Interviewer: What surface does this nanobody cover on its target, an RNA methyltransferase from Nitrosopumilaceae?

Target: MHFEERACEEIAGLLDGLGDDGASARPAGFTGIITARTSLDPVEAVSRIAAMIRDEPWSVRYCLRIIPVQRAVRATEEAITAEAGYVAGMIPEGCTYRIRVKRRGSKVSTTALIRGLASGIPRGVDLERPDRDVLVEIIGGTAGISVLEGGALSVHDEKRRASEEGGALGQ

Starting binder: QVQLVESGGGLVQVGGSLRLSCVVSGSIFSSASVGWYRQAPGKRREMVADIFSSGRPLYAGSVKGRFTISRDNAKKTSYLQMNNVKPEDTGVYYCRLFNSTSYWGQGTQVTVSS

Modelled complex:
Amino acid sequence: MHFEERACEEIAGLLDGLGDDGASARPAGFTGIITARTSLDPVEAVSRIAAMIRDEPWSVRYCLRIIPVQRAVRATEEAITAEAGYVAGMIPEGCTYRIRVKRRGSKVSTTALIRGLASGIPRGVDLERPDRDVLVEIIGGTAGISVLEGGALSVHDEKRRASEEGGALGQ
Amino acid sequence: QVQLVESGGGLVQVGGSLRLSCVVSGSIFSSASVGWYRQAPGKRREMVADIFSSGRPLYAGSVKGRFTISRDNAKKTSYLQMNNVKPEDTGVYYCRLFNSTSYWGQGTQVTVSS
Repeated sequence: MHFEERACEEIAGLLDGLGDDGASARPAGFTGIITARTSLDPVEAVSRIAAMIRDEPWSVRYCLRIIPVQRAVRATEEAITAEAGYVAGMIPEGCTYRIRVKRRGSKVSTTALIRGLASGIPRGVDLERPDRDVLVEIIGGTAGISVLEGGALSVHDEKRRASEEGGALGQ
Repeated sequence: QVQLVESGGGLVQVGGSLRLSCVVSGSIFSSASVGWYRQAPGKRREMVADIFSSGRPLYAGSVKGRFTISRDNAKKTSYLQMNNVKPEDTGVYYCRLFNSTSYWGQGTQVTVSS
């Protein structure tokens, strides 16, 4: 399980190709998890990486899932739930949402986080087909928060779609 | 219901200039990256320039210094200013909007004549 170093080089190279030659990535201290820093907007950068995979599936070999992080806070119930106003601002009125929490190296209650965060979000909840996924990724002492239209990028799914579309750029 | 319409293509002499426009219908324009691609006959469609919602541009090496990409969020329009054009710039130019799904325009023909 030493693919982390290769994944770090890969994501840094992808971000460099998007115009951020100062991007960096490091293993996060948990197996299979890395973190990256970029001056690019993370949601737009991930959308561009998805397009790269669809255009040239071979361009990504080591990363399996890529999650843009819009806010990074301490991994405490207080700090995470304080972001409810930011999250609400990212969900258009009339749109629904769902909160998903994944944690590694933290004892913060998932149920308490969801309740605390949701109490500050005046939007409809749809657990099956939300308009927005609110992702809370807890890695040790840090929590990453993002509000996404289609969940995290799955490299496998993008490669599958690319092969089903028959290489649109070449035809 | 996102639609992209390119315009401004045509015939231009080597060394000349041309400005392409891509008008986007839909509210997602202001939060999405926009790209310009081109396809010469018998070749693959290739990236020419991109612009993030922030206005940060990215260029293919072959056009750097000659082309300038810009955007006007109020008009939901991206522009590609093509200067000092070369014969290898000939092709169909496509606008692309990057979101959770990519959207494409139908293209506008640019022909560089000597």

Designer: Mainly a helical face bearing the target's E44, R48, A51 and D55, with L18 and L40 alongside. Numbering is sequential along each chain, without an antibody scheme, and every swap is in the binder. The structures and outcomes are all computed, with no lab measurement behind them.

Interviewer: How does L58V+F98L compare with the starting design?

Designer: It probably underperforms by a wide margin. In CDR2, V58 still touches target L18. In CDR3, F98 lies against target R48 and A51, whereas L98 reaches only R48. Although binder F52 gains contact with R48, the smaller side chains may cover this face less well.

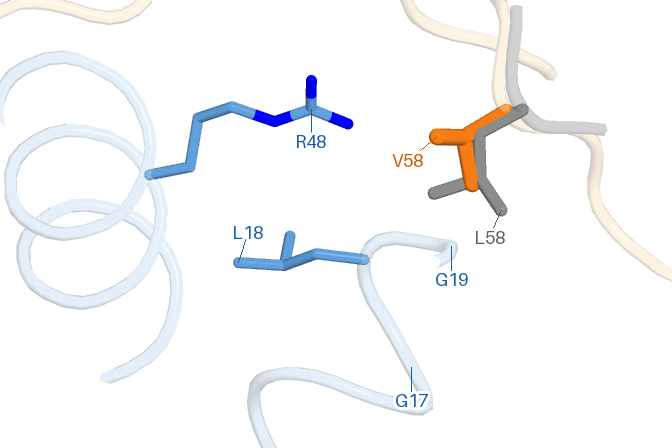
L58V near target L18 and R48, with the old side chain gray, the new one orange and target residues blue. These views use one predicted model apiece and draw its polar contacts as dashes; only those that persist from model to model count as bonds in the text.

Interviewer: Does D50N+R96Y favour binding?

Designer: It is predicted to disfavour it strongly. D50 in CDR2 forms a salt bridge with target R48, and R96 in CDR3 with target D55. Both replacements are neutral, which plausibly explains why no reliable pose emerges.

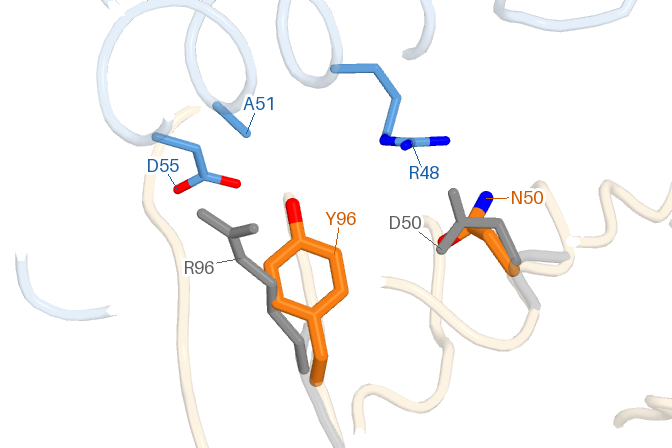
D50N+R96Y laid onto the earlier pose, near target R48 and D55.

Interviewer: Would R56L+S100D lose grip?

Designer: Yes, its predicted grip loosens sharply, leaving the pose uncertain. R56 in CDR2 hydrogen-bonds to target S39 and the G19 backbone while resting on L40. Leucine cannot make those bonds. S100 in CDR3 only grazes target S47, though its swap may contribute.

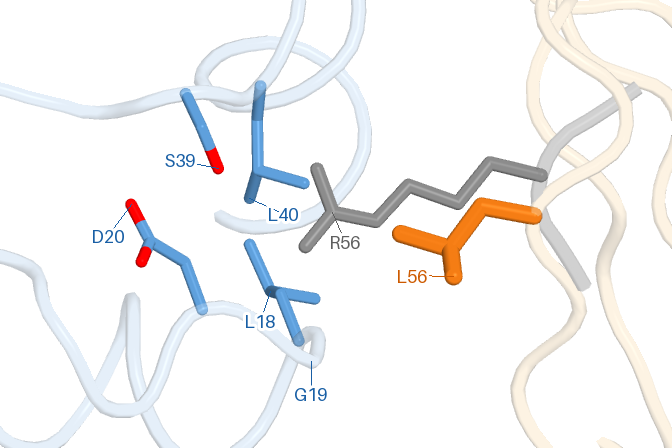
R56L near target G19, S39 and L40.

Interviewer: How does S33L+N99A compare with the running best?

Designer: It probably falls far short, with no dependable pose. S33 in CDR1 hydrogen-bonds to target E44, and leucine replaces its hydroxyl with hydrophobic bulk. That seems the likelier cause, since N99 in CDR3 merely brushes target S47 and E149.

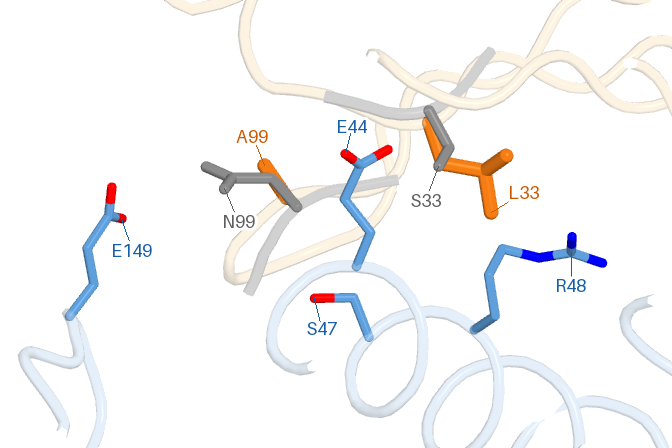
S33L+N99A laid onto the earlier pose, near target E44, S47 and E149.

Interviewer: What does S33K+F52P do for binding?

Designer: The prediction is heavily against it, and the binder finds no settled placement. Lysine complements target E44 in charge but may be too long for serine's spot. Proline removes the CDR2 ring that lies on target L40 and E44, and constrains the backbone.

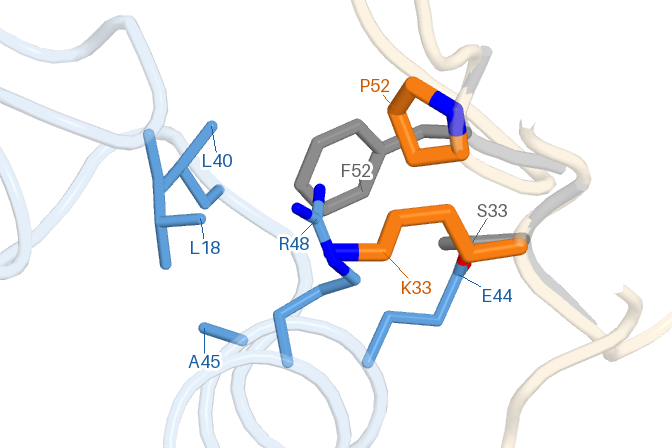
S33K+F52P laid onto the earlier pose, near target L40 and E44.

Interviewer: Would S33T+F52H change the grip?

Designer: It is expected to loosen. The pose shifts: T33 has no stable contact, and H52 keeps target E44 but loses L40. Binder S53 loses its hydrogen bonds to E44, and D50 its packing against target R48. Binder R56 finds new bonds to target L18, E44 and R48, apparently without compensating.

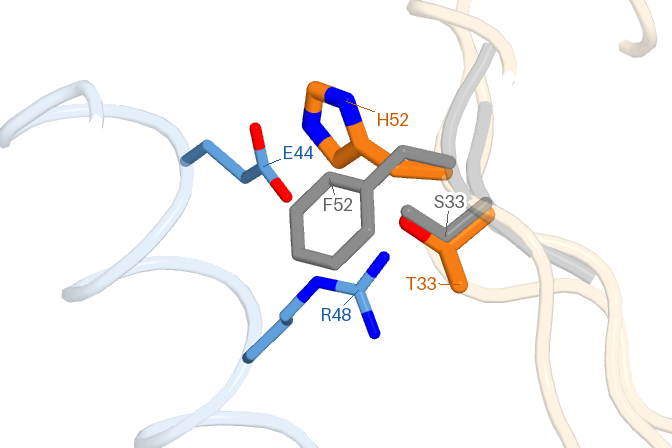
S33T+F52H near target E44 and R48, with the old binder laid onto the new pose.

Interviewer: How do you rate S31K+L58Y?

Designer: Probably far below the running best, with no trustworthy pose. S31 in CDR1 scarcely meets target E44, so there is little contact to lose there. Tyrosine may be too bulky where L58 meets target L18.

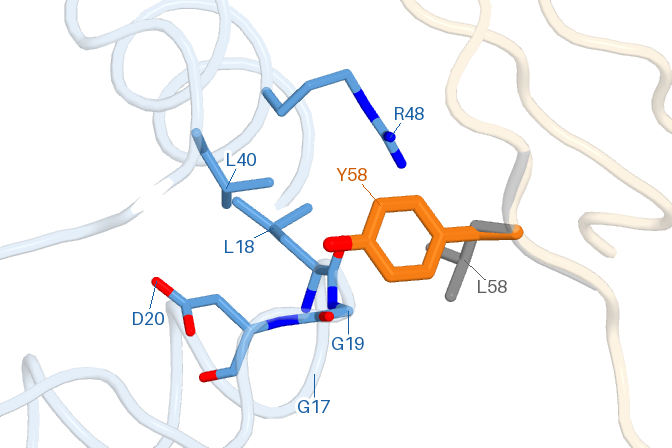
L58Y laid onto the earlier pose, near target L18 and G19.

Interviewer: Does S53Y+R56Y help or hinder binding?

Designer: It is predicted to hinder it severely, and the pose becomes unclear. These CDR2 residues hydrogen-bond to the target, S53 to E44 and R56 to G19 and S39. Tyrosine can donate hydrogen bonds too, but its rigid ring probably puts the hydroxyl elsewhere.

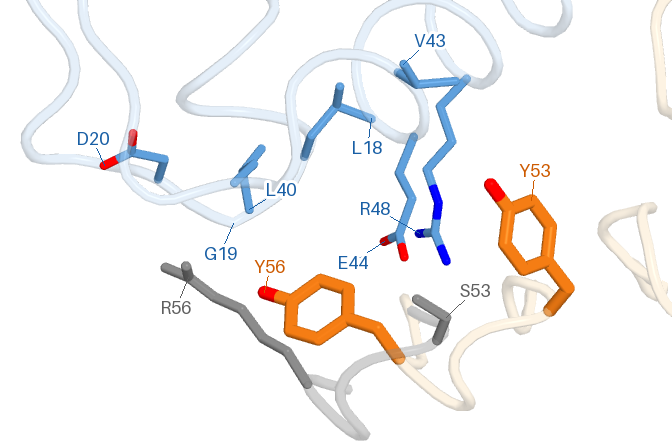
S53Y+R56Y near target G19, L40 and E44.

Interviewer: Would D50Q+S53T hold on?

Designer: Its modelled grip weakens drastically, with no convincing pose. Glutamine removes the charge facing target R48. Threonine keeps a hydroxyl for target E44, but its extra methyl may crowd the site.

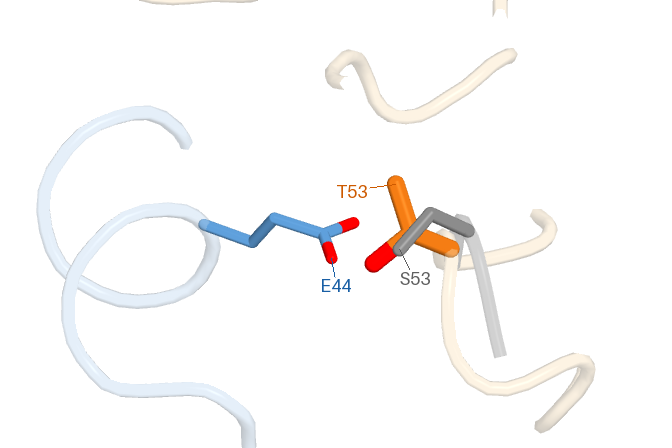
S53T laid onto the earlier pose, near target E44.

Interviewer: Where does D50E+L58T stand?

Designer: Probably far behind, without a reliable pose. Glutamate preserves the charge but may overreach target R48, while threonine offers target L18 less hydrophobic surface. Either could be responsible.

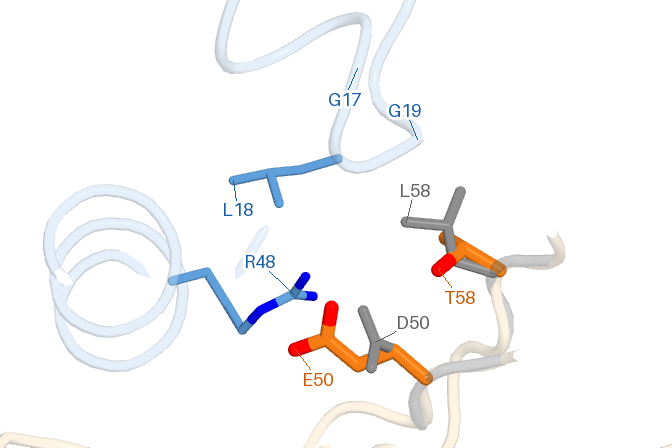
D50E+L58T laid onto the earlier pose, near target L18 and R48.

Interviewer: Is S100K+S102W favourable for binding?

Designer: It is predicted to be very unfavourable, leaving the placement unresolved. These CDR3 serines only skim the target, S100 at S47 and S102 at A51 and R54. Such light contacts don't explain the result, though larger residues may lack room.

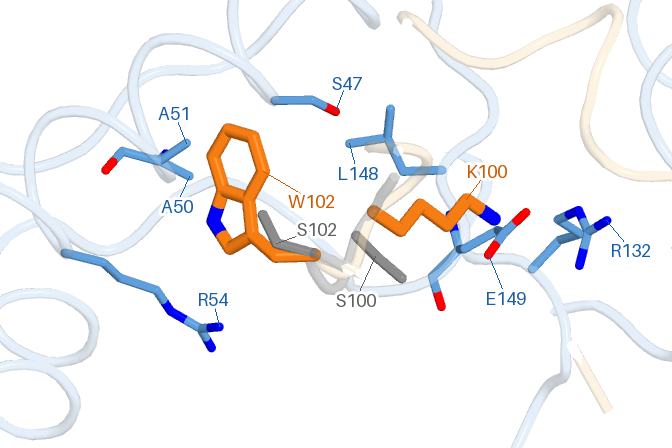
S100K+S102W laid onto the earlier pose, near target S47, A51 and R54.

Interviewer: Would S31N+F52I lose grip?

Designer: Yes, a great deal in the prediction, and no firm pose remains. S31 is marginal to the interface. Isoleucine keeps position 52 hydrophobic, but its branched shape may not replace a flat ring across target L40 and E44.

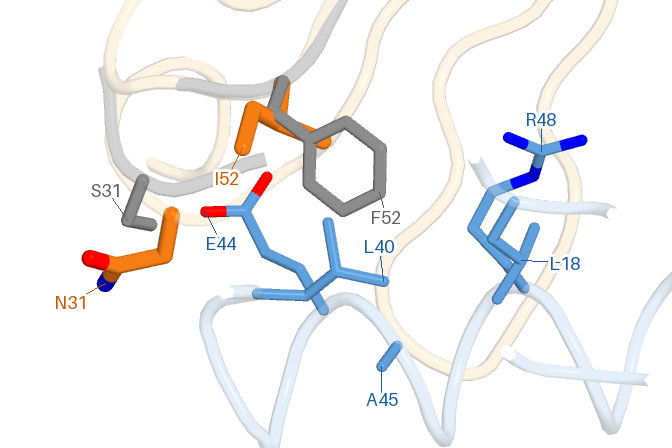
S31N+F52I laid onto the earlier pose, near target L40 and E44.

Interviewer: How does L58D+N99R measure up?

Designer: It probably does far worse, again with no dependable pose. Aspartate brings a charge to the hydrophobic contact with target L18, which is likely costly. Arginine might pair with target E149, but nothing here shows that it does.

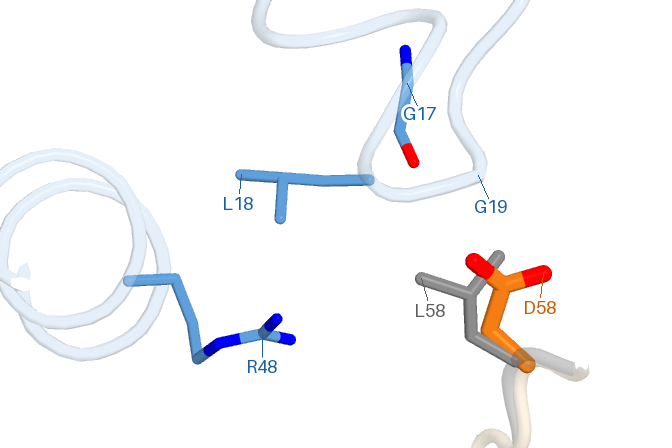
L58D laid onto the earlier pose, near target L18 and R48.

Interviewer: Does D50G+R96N favour binding?

Designer: It strongly disfavours predicted binding, and the pose is uncertain. As with D50N+R96Y, the charged partners for target R48 and D55 disappear together, so their separate importance stays unknown. The starting design remains the running best.

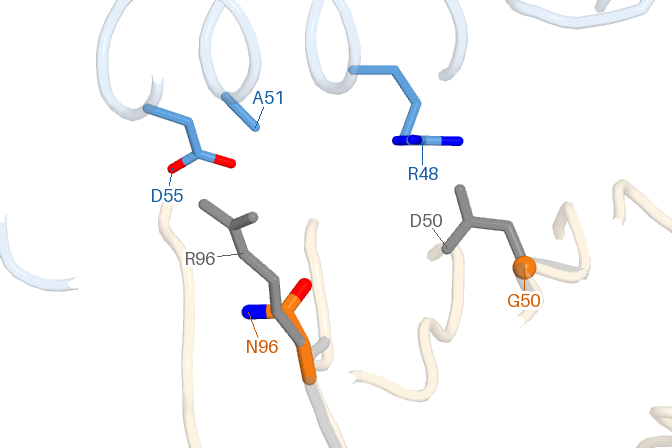
D50G+R96N laid onto the earlier pose, near target R48 and D55.

Interviewer: Would F98Y+N99D lose grip?

Designer: No, its predicted grip tightens, making it the running best. Y98 keeps the ring against target R48 and A51 and adds a hydroxyl. However, D99 sits near the like-charged target E149, and binder D50 loses its packing on R48. Tyrosine may be outweighing those costs, but the contacts don't explain the gain, and neither swap appears alone.

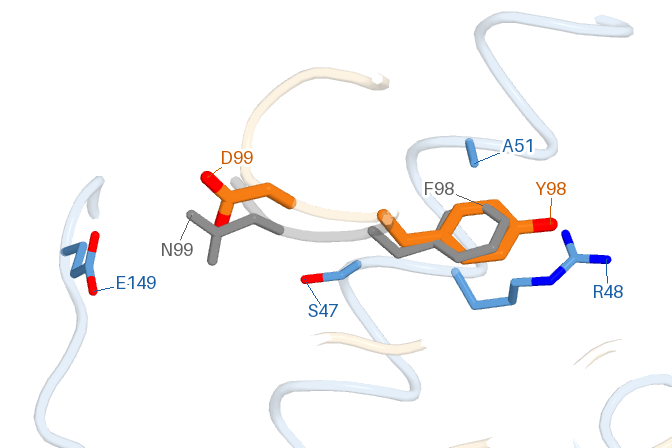
F98Y+N99D near target R48, A51 and E149.

Interviewer: How does S31H+D99S compare with that running best?

Designer: It probably outperforms it, and both swaps carry forward. H31 only grazes target E44, as serine does. S99 lightly touches target S47 and E149 without the negative charge. Relief of repulsion is a plausible reason, though histidine may contribute.

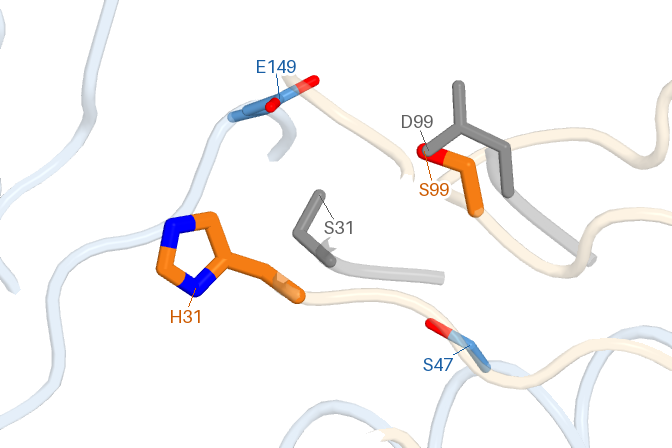
S31H+D99S with target S47 and E149.

Interviewer: Which design is best overall?

Designer: The one from that step, carrying S31H+F98Y+N99S relative to the start. It is predicted to be far better than the starting design, with a confidently modelled interface.

Final binder: QVQLVESGGGLVQVGGSLRLSCVVSGSIFSHASVGWYRQAPGKRREMVADIFSSGRPLYAGSVKGRFTISRDNAKKTSYLQMNNVKPEDTGVYYCRLYSSTSYWGQGTQVTVSS

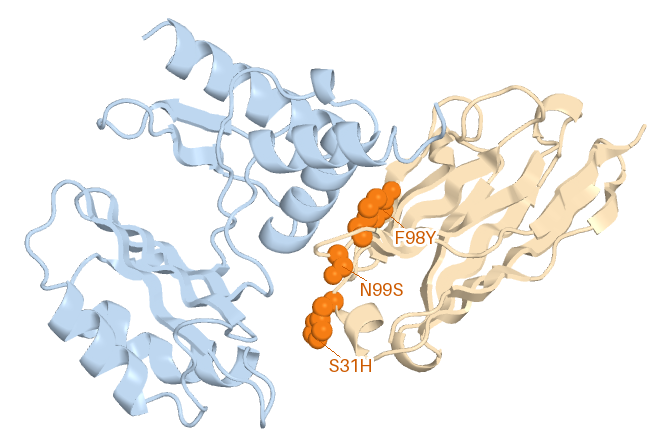
The whole final complex, with the target pale blue, the binder pale orange and side chains that differ from the start as orange spheres.

Interviewer: What does this target want from a binder?

Designer: The predictions favour small hydrogen-bond donors, S33 and S53, at target E44, and opposite charges, D50 and R96, at target R48 and D55. They favour F52's ring over target L40 and E44, L58's hydrophobic side chain on target L18, and R56's long reach to target G19 and S39.

Position 98 appears to want an aromatic ring over target R48 and A51, and in the final model Y98 also hydrogen-bonds to R48. In that model, binder S102 hydrogen-bonds to target R54, while framework residues Y37 and R45 rest on target L169.

Since every step pairs swaps, single-residue preferences are inferences. Still, the predictions argue against removing the salt bridges, enlarging the serines at 33 and 53, or replacing F52, R56 or L58. Positions 31 and 99 at the rim accept some change, with a small, neutral residue apparently preferred beside target E149.